A tyrosine on one of the target's helices lies at the heart of this binding site, with a histidine and several arginines along the next turns. The target is a winged helix-turn-helix domain-containing protein from Chloroflexia, possibly just one domain of it, and the binder is an 83-residue minibinder. All structures and binding effects here are computed, not measured in a laboratory.

Target sequence: MARARAFDDEHQPASIAAATQSQTRWTDDEDAVLIERHDAHAYVLARELRRTLYSVRHRRDRLRRRGLLP

Starting binder: MTSSFRILVESLLLALRHAPAPEKDAQSYVNEVEADPDSGVTPEELERVRRMVDAFRADPSRRDEFIAELERLLAEDDAAAAQ

Modelled complex:
Amino acid sequence: MARARAFDDEHQPASIAAATQSQTRWTDDEDAVLIERHDAHAYVLARELRRTLYSVRHRRDRLRRRGLLP
Amino acid sequence: MTSSFRILVESLLLALRHAPAPEKDAQSYVNEVEADPDSGVTPEELERVRRMVDAFRADPSRRDEFIAELERLLAEDDAAAAQ
Repeated sequence: MARARAFDDEHQPASIAAATQSQTRWTDDEDAVLIERHDAHAYVLARELRRTLYSVRHRRDRLRRRGLLP
Repeated sequence: MTSSFRILVESLLLALRHAPAPEKDAQSYVNEVEADPDSGVTPEELERVRRMVDAFRADPSRRDEFIAELERLLAEDDAAAAQ
């Protein structure tokens, strides 16, 4: 069954993100992006930051627990 | 379950429902947890999800079964939180 390629392009394949950033620490600049754009869809942020969807969601949870996100 | 494991489960569900190759996403997420000593996912939680991911990768036709099992985990966690 065919899937729309635009969905893949918009939602950045997780395997590419994992290959580029999976072992690197989250930086203060990246955290600032998550804080400023807390309402953005996690897929959009994952594509922009070259991180996996899971990594973005997990980091946002950590920031929320520290009181830095709603 | 830990909040870190719940986020992993939720992320796996999104991949299974929407990703063109969810077996790749699932393996990538397990690898990320394994590589991160501060992930917050317990060894028991990681082993549990690894077994599920291994079973799914061995037989991708079991996608709906994997979804149902992950949904059960979330339902059990929700029920515990309602206590």

That tyrosine is target Y54. In the starting model, binder I7, L8 and S11 meet it from helix 1, and Y29, E32 and V33 from helix 2. Each round alters the parent, meaning the best design so far, and is judged against it.

## Round 1: V33A and G40A

Q: Binder V33, in helix 2, rests against target Y54, while G40, in a loop, grazes target R62. What happens when both become alanine?

A: The pair ranks better and becomes the parent. Both alanines keep the old contacts. Binder S3 gains a hydrogen bond to target R62, binder D36 one to target H58, and binder D38 a salt bridge to target R59. The binder's E10 salt bridge and the backbone hydrogen bonds from D38 and S39 disappear. The loop may be settling differently, but neither substitution can be credited alone.

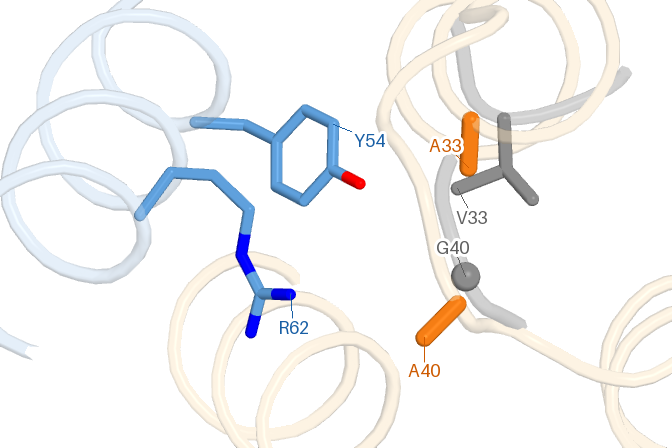
V33A and G40A near target Y54 and R62, with old side chains gray, new ones orange and target residues blue. Only one of the repeated predictions is pictured each time, with dashes for its possible hydrogen bonds; only those that persist from model to model count as bonds in the text.

## Round 2: E32F

Q: Binder E32, in helix 2, lies against target S22, T52 and Y54 and hydrogen-bonds to T52. How does phenylalanine fare there?

A: It is predicted to be harmful, so the parent stays. The binder can no longer be placed reliably. A ring with no hydrogen-bonding group probably suits this hydroxyl-rich patch poorly.

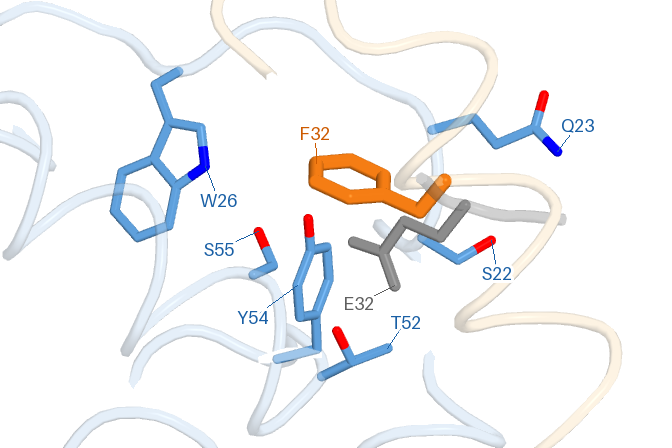
E32F beside target S22, T52, Y54 and S55.

## Round 3: S11A

Q: Binder S11, in helix 1, sits against target Y54. What does removing its hydroxyl do?

A: The variant comes out ahead in the prediction and is carried forward. A11 still meets Y54, and its backbone hydrogen-bonds to target Q12. Binder S4 gains contacts with target H58 and R62, and binder Y29 with Q12, while binder E32 and A33 ease off target T52 and Y54, respectively. Alanine favors helices and likely suits an aromatic face better than serine does.

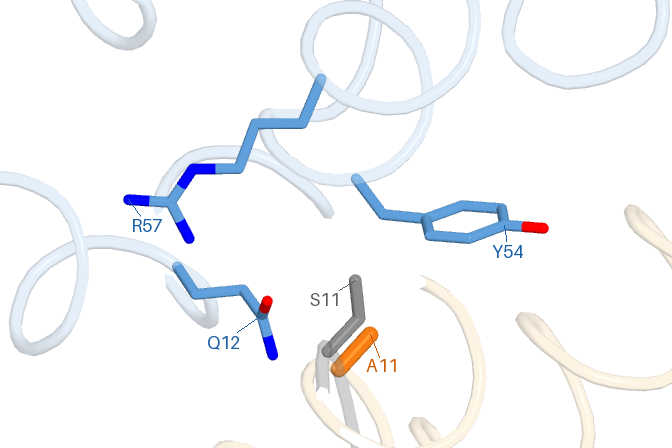
S11A with target Q12, Y54 and R57.

## Round 4: L14W and Y29L

Q: Binder L14, in helix 1, touches target D9 and Q12. Binder Y29 hydrogen-bonds to Q12 and lies against it and target I16, T52 and Y54. What if the first grows to tryptophan and the second shrinks to leucine?

A: Together they rank far worse and are dropped. W14 reaches target Q12, P13 and I16, while L29 keeps only Y54. Binder E10 regains a salt bridge to target R57, but binder A11 loses its bond to Q12, and S4 loses contacts too. This round cannot separate the two substitutions.

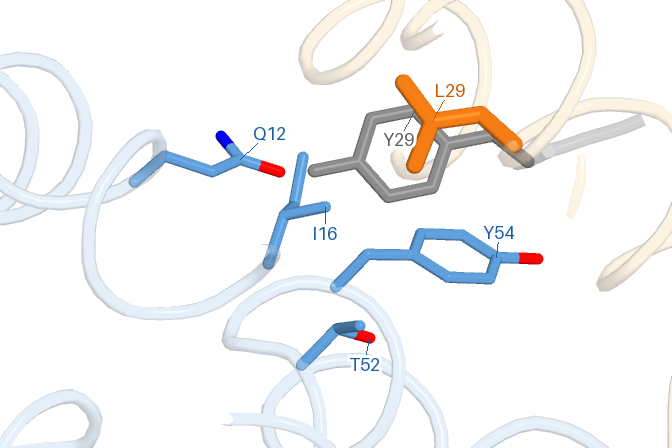
Y29L among target Q12, I16, T52 and Y54.

## Round 5: A33P

Q: Binder A33 now only brushes target Y54. What follows if it becomes proline?

A: The design falls far behind in the prediction, with no dependable placement, and the parent stands. Proline lacks the backbone NH that a helix uses, so it may distort helix 2 beside Y54.

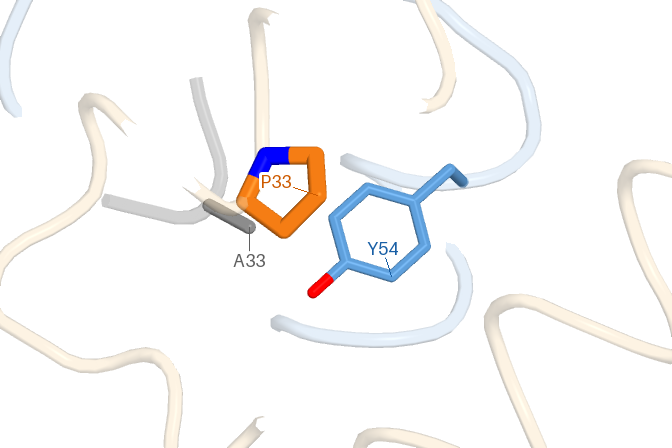
A33P next to target Y54.

## Round 6: S39D

Q: Binder S39, in the loop after helix 2, makes slight contact with target H58. How does aspartate do?

A: S39D ranks much worse and is set aside. Its binding arrangement is uncertain, so contacts offer no explanation. Another negative charge close to binder D36 and D38 might unsettle the loop.

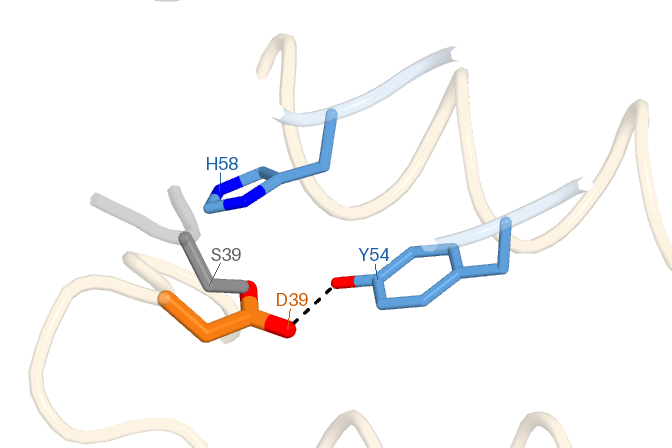
S39D near target Y54 and H58.

## Round 7: A15V

Q: Binder A15, in helix 1, just reaches target Q12. What is the effect of valine?

A: Valine is predicted to be very harmful and is not kept. No trustworthy complex emerges. Its branched side chain is less comfortable in a helix and may crowd its neighbors.

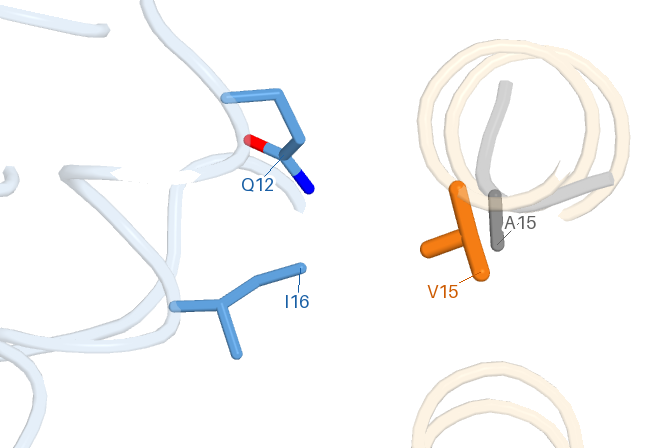
A15V near target Q12 and I16.

## Round 8: E32P

Q: In the current parent, binder E32 touches target S22 and Y54 and hydrogen-bonds to target S55. What does proline do here?

A: It ranks far below the parent, which is retained. The binder's position becomes uncertain. Proline removes the carboxylate and probably strains the helix as well.

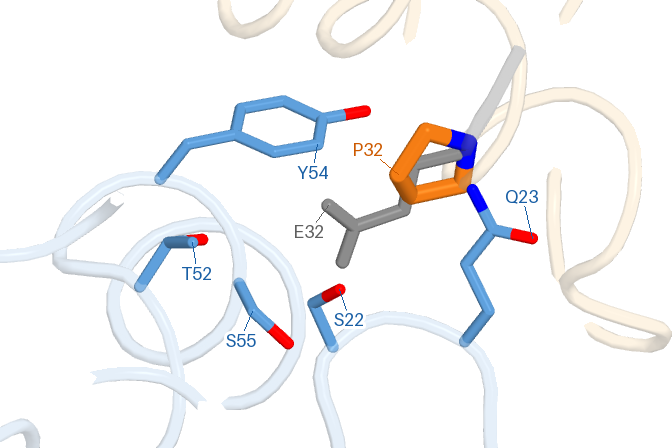
E32P, laid onto the parent's pose, by target S22, T52, Y54 and S55.

## Round 9: S4P

Q: Binder S4, early in helix 1, leans on target H58 and hydrogen-bonds to it and to target R62. How is proline received?

A: This variant comes out far behind and is discarded, with no convincing docking. Proline often fits near the start of a helix, so losing the serine hydroxyl may matter more than any backbone strain.

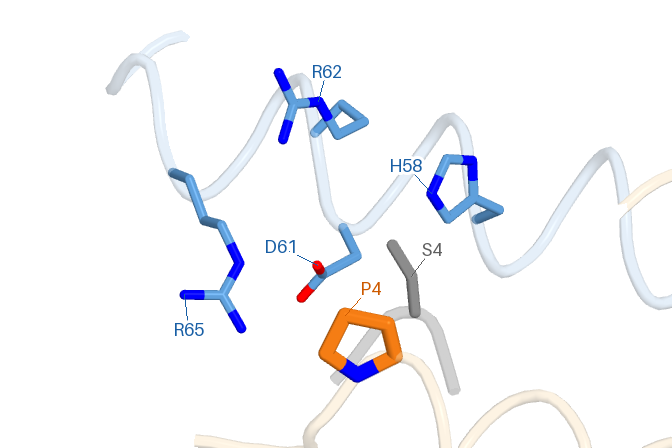
S4P facing target H58, D61, R62 and R65.

## Round 10: D36S

Q: Binder D36, in the loop, hydrogen-bonds to target H58. What changes with serine?

A: The ranking is much worse, so aspartate stays. S36 only skims H58. Binder H18 picks up target D9, but binder S4 loses contacts and A11 loses its bond to target Q12. Serine is probably too short, or too weak an acceptor, to hold the histidine.

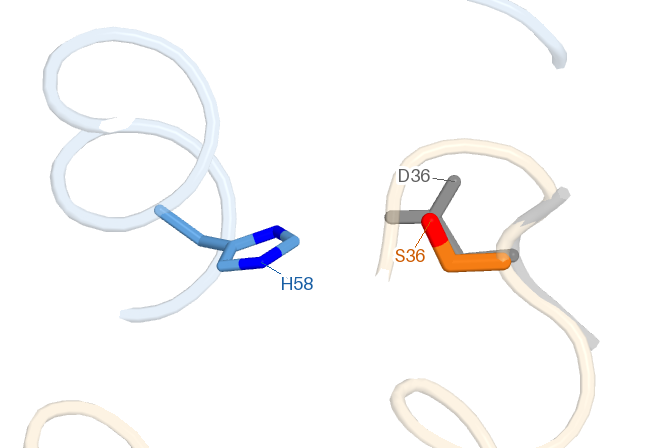
D36S beside target H58.

## Round 11: E32H

Q: Binder E32 still meets target S22, Y54 and S55. How does histidine, a polar ring, compare?

A: Histidine lands far behind in the prediction and is rejected. The model cannot settle on a binding position. Being able to hydrogen-bond is apparently not enough without glutamate's shape or charge.

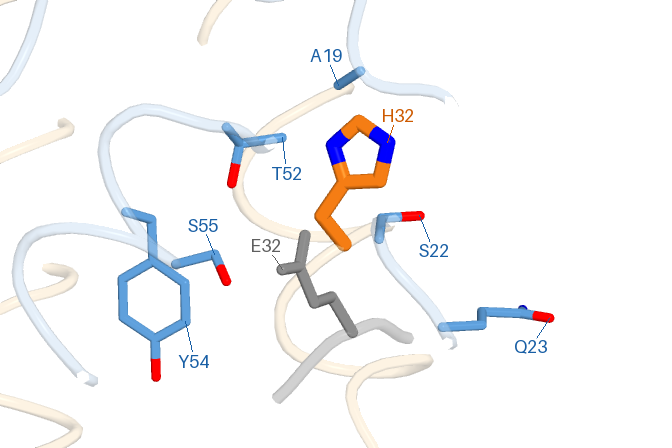
E32H near target S22, T52, Y54 and S55.

## Round 12: P20W

Q: Binder P20, in the loop after helix 1, lightly touches target P13. What comes of tryptophan there?

A: It ranks worse, and the parent is unchanged. W20 finds no lasting partner on the target. Binder E10 switches its salt bridge from target R5 to R57, and binder E32 and A33 gain contacts, while S4 and A11 lose some. The loop may give up proline's rigidity for little in return.

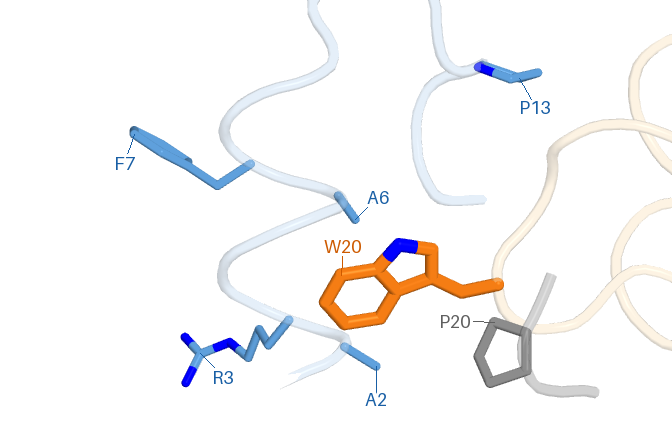
P20W with target R3, A6, F7 and P13.

## Round 13: D25K and E32T

Q: In helix 2, binder D25 lies against target I16, and binder E32 meets target S22, Y54 and S55. What do lysine and threonine do in their places?

A: The combination is predicted to be strongly harmful and goes no further. It has no reliable placement. Threonine lacks glutamate's reach, and lysine adds positive charge near an arginine-rich target, but either could be responsible.

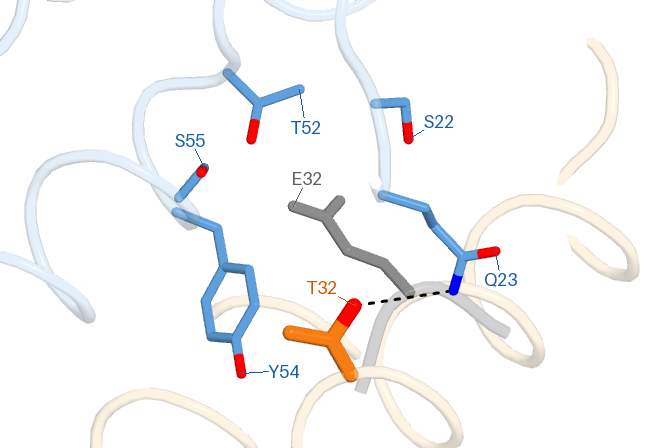
E32T by target S22, T52, Y54 and S55.

## Round 14: Y29L

Q: Binder Y29 hydrogen-bonds to target Q12 and also touches target I16, T52 and Y54. What happens when it becomes leucine with binder L14 left in place?

A: The design ranks far better and becomes the parent. L29 nestles against I16 and Y54. Binder H18 gains target E10 and binder A35 gains target Q23, though binder S4 loses its bond to target R62. A compact nonpolar side chain may fit between I16 and Y54 more easily than tyrosine. This points to L14W, alone or in combination, as the problem in round 4.

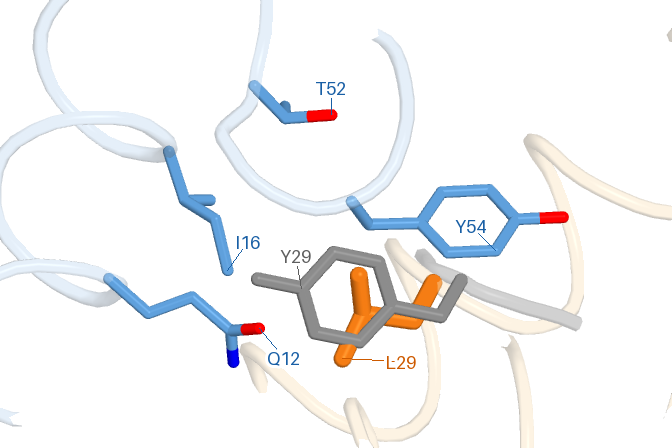
Y29L with target Q12, I16, T52 and Y54.

## Round 15: E32D

Q: Binder E32 now touches target S22 and Y54 and hydrogen-bonds to target T52. How does aspartate, with the same charge and one carbon fewer, perform?

A: It comes out far behind, with no credible bound position, and glutamate remains. Charge alone seems insufficient. Taken together, the variants at this position suggest that the patch needs a carboxylate on a long, flexible arm.

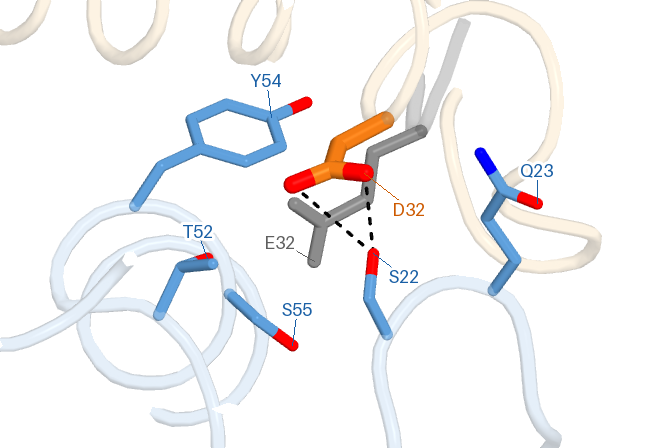
E32D near target S22, T52, Y54 and S55.

## Round 16: I7T

Q: Binder I7, in helix 1, rests against target Y54, R57, H58 and D61. What does the smaller, polar threonine do?

A: I7T is predicted to be very harmful and is left behind. The binder shifts, and T7 touches target L53 and R57. Some contacts form elsewhere, but binder S3 loses its bonds to target D61 and R62, and binder E10 its salt bridge to target R5. Isoleucine's nonpolar bulk likely holds the helices in register.

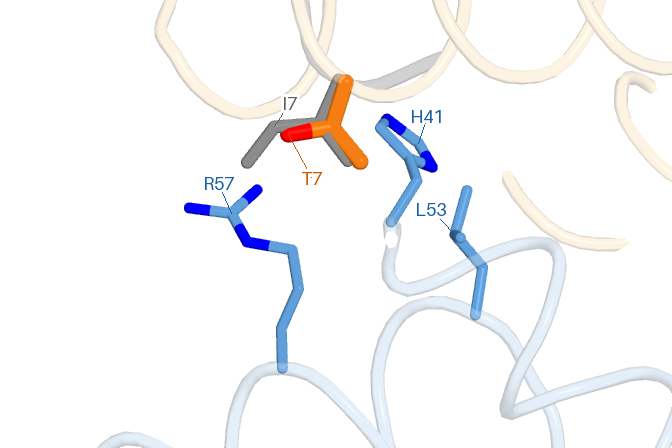
I7T, with the old binder laid onto the new pose, near target L53 and R57.

## Round 17: L8I

Q: Binder L8, in helix 1, presses against target Y54. What happens with its isomer, isoleucine?

A: The swap ranks far worse, so leucine is kept. The binder docks differently, and I8 has no consistent target contact. Branching nearer the backbone may spoil the fit against Y54 or within the binder itself.

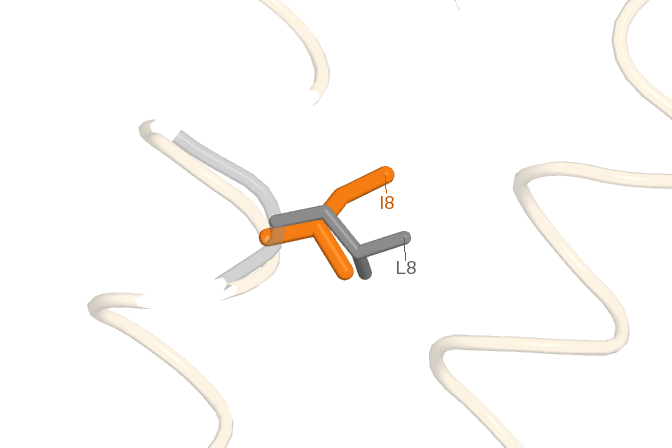
L8I, with the old binder laid onto the new pose and no target residue close enough to draw.

## Round 18: L14H

Q: Binder L14 lies against target D9 and Q12. How does histidine fare?

A: It trails the parent by a wide margin in the prediction and is not adopted. H14 keeps both contacts and hydrogen-bonds to D9, and binder S4 regains target R62. However, binder A11 loses its backbone bond to Q12, as it did in the tryptophan variant. A ring here may disturb how helix 1 sits.

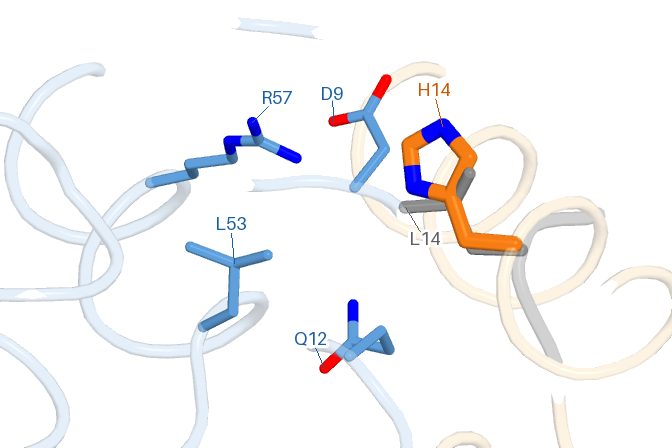
L14H among target D9, Q12, L53 and R57.

## What the target wants

The best design is the one from round 14, carrying S11A, Y29L, V33A and G40A. It ranks far better than the start, and its interface is predicted with confidence.

Final binder: MTSSFRILVEALLLALRHAPAPEKDAQSLVNEAEADPDSAVTPEELERVRRMVDAFRADPSRRDEFIAELERLLAEDDAAAAQ

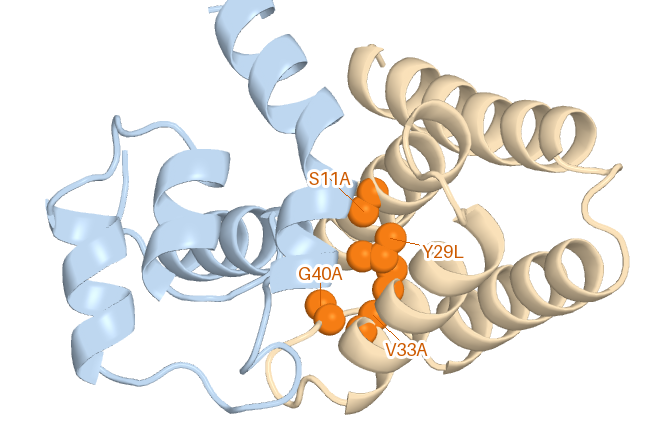
The final complex, with the target pale blue, the binder pale orange and side chains that differ from the start as orange spheres.

The predictions favor a closely fitted nonpolar surface around target Y54: isoleucine at binder position 7, leucine at 8 and 29, and alanine at 11. Leucine is also preferred at binder position 14, against target D9 and Q12.

Around this core, they favor polar side chains with the right reach: binder E32 by target S22 and T52, and binder S4 and D36 at target H58. The final model also pairs binder S3 with target D61, R62 and R65, binder E10 with target R5, and binder D38 with target R59, although those binder positions are never varied.

In the binder, the predictions disfavor proline at 4, 32 and 33, rings at 14 and 32, tryptophan at 20, valine at 15 and aspartate at 39. Even changes as mild as L8I and E32D rank far worse, so this target appears to need the right side-chain shape as well as the right chemistry.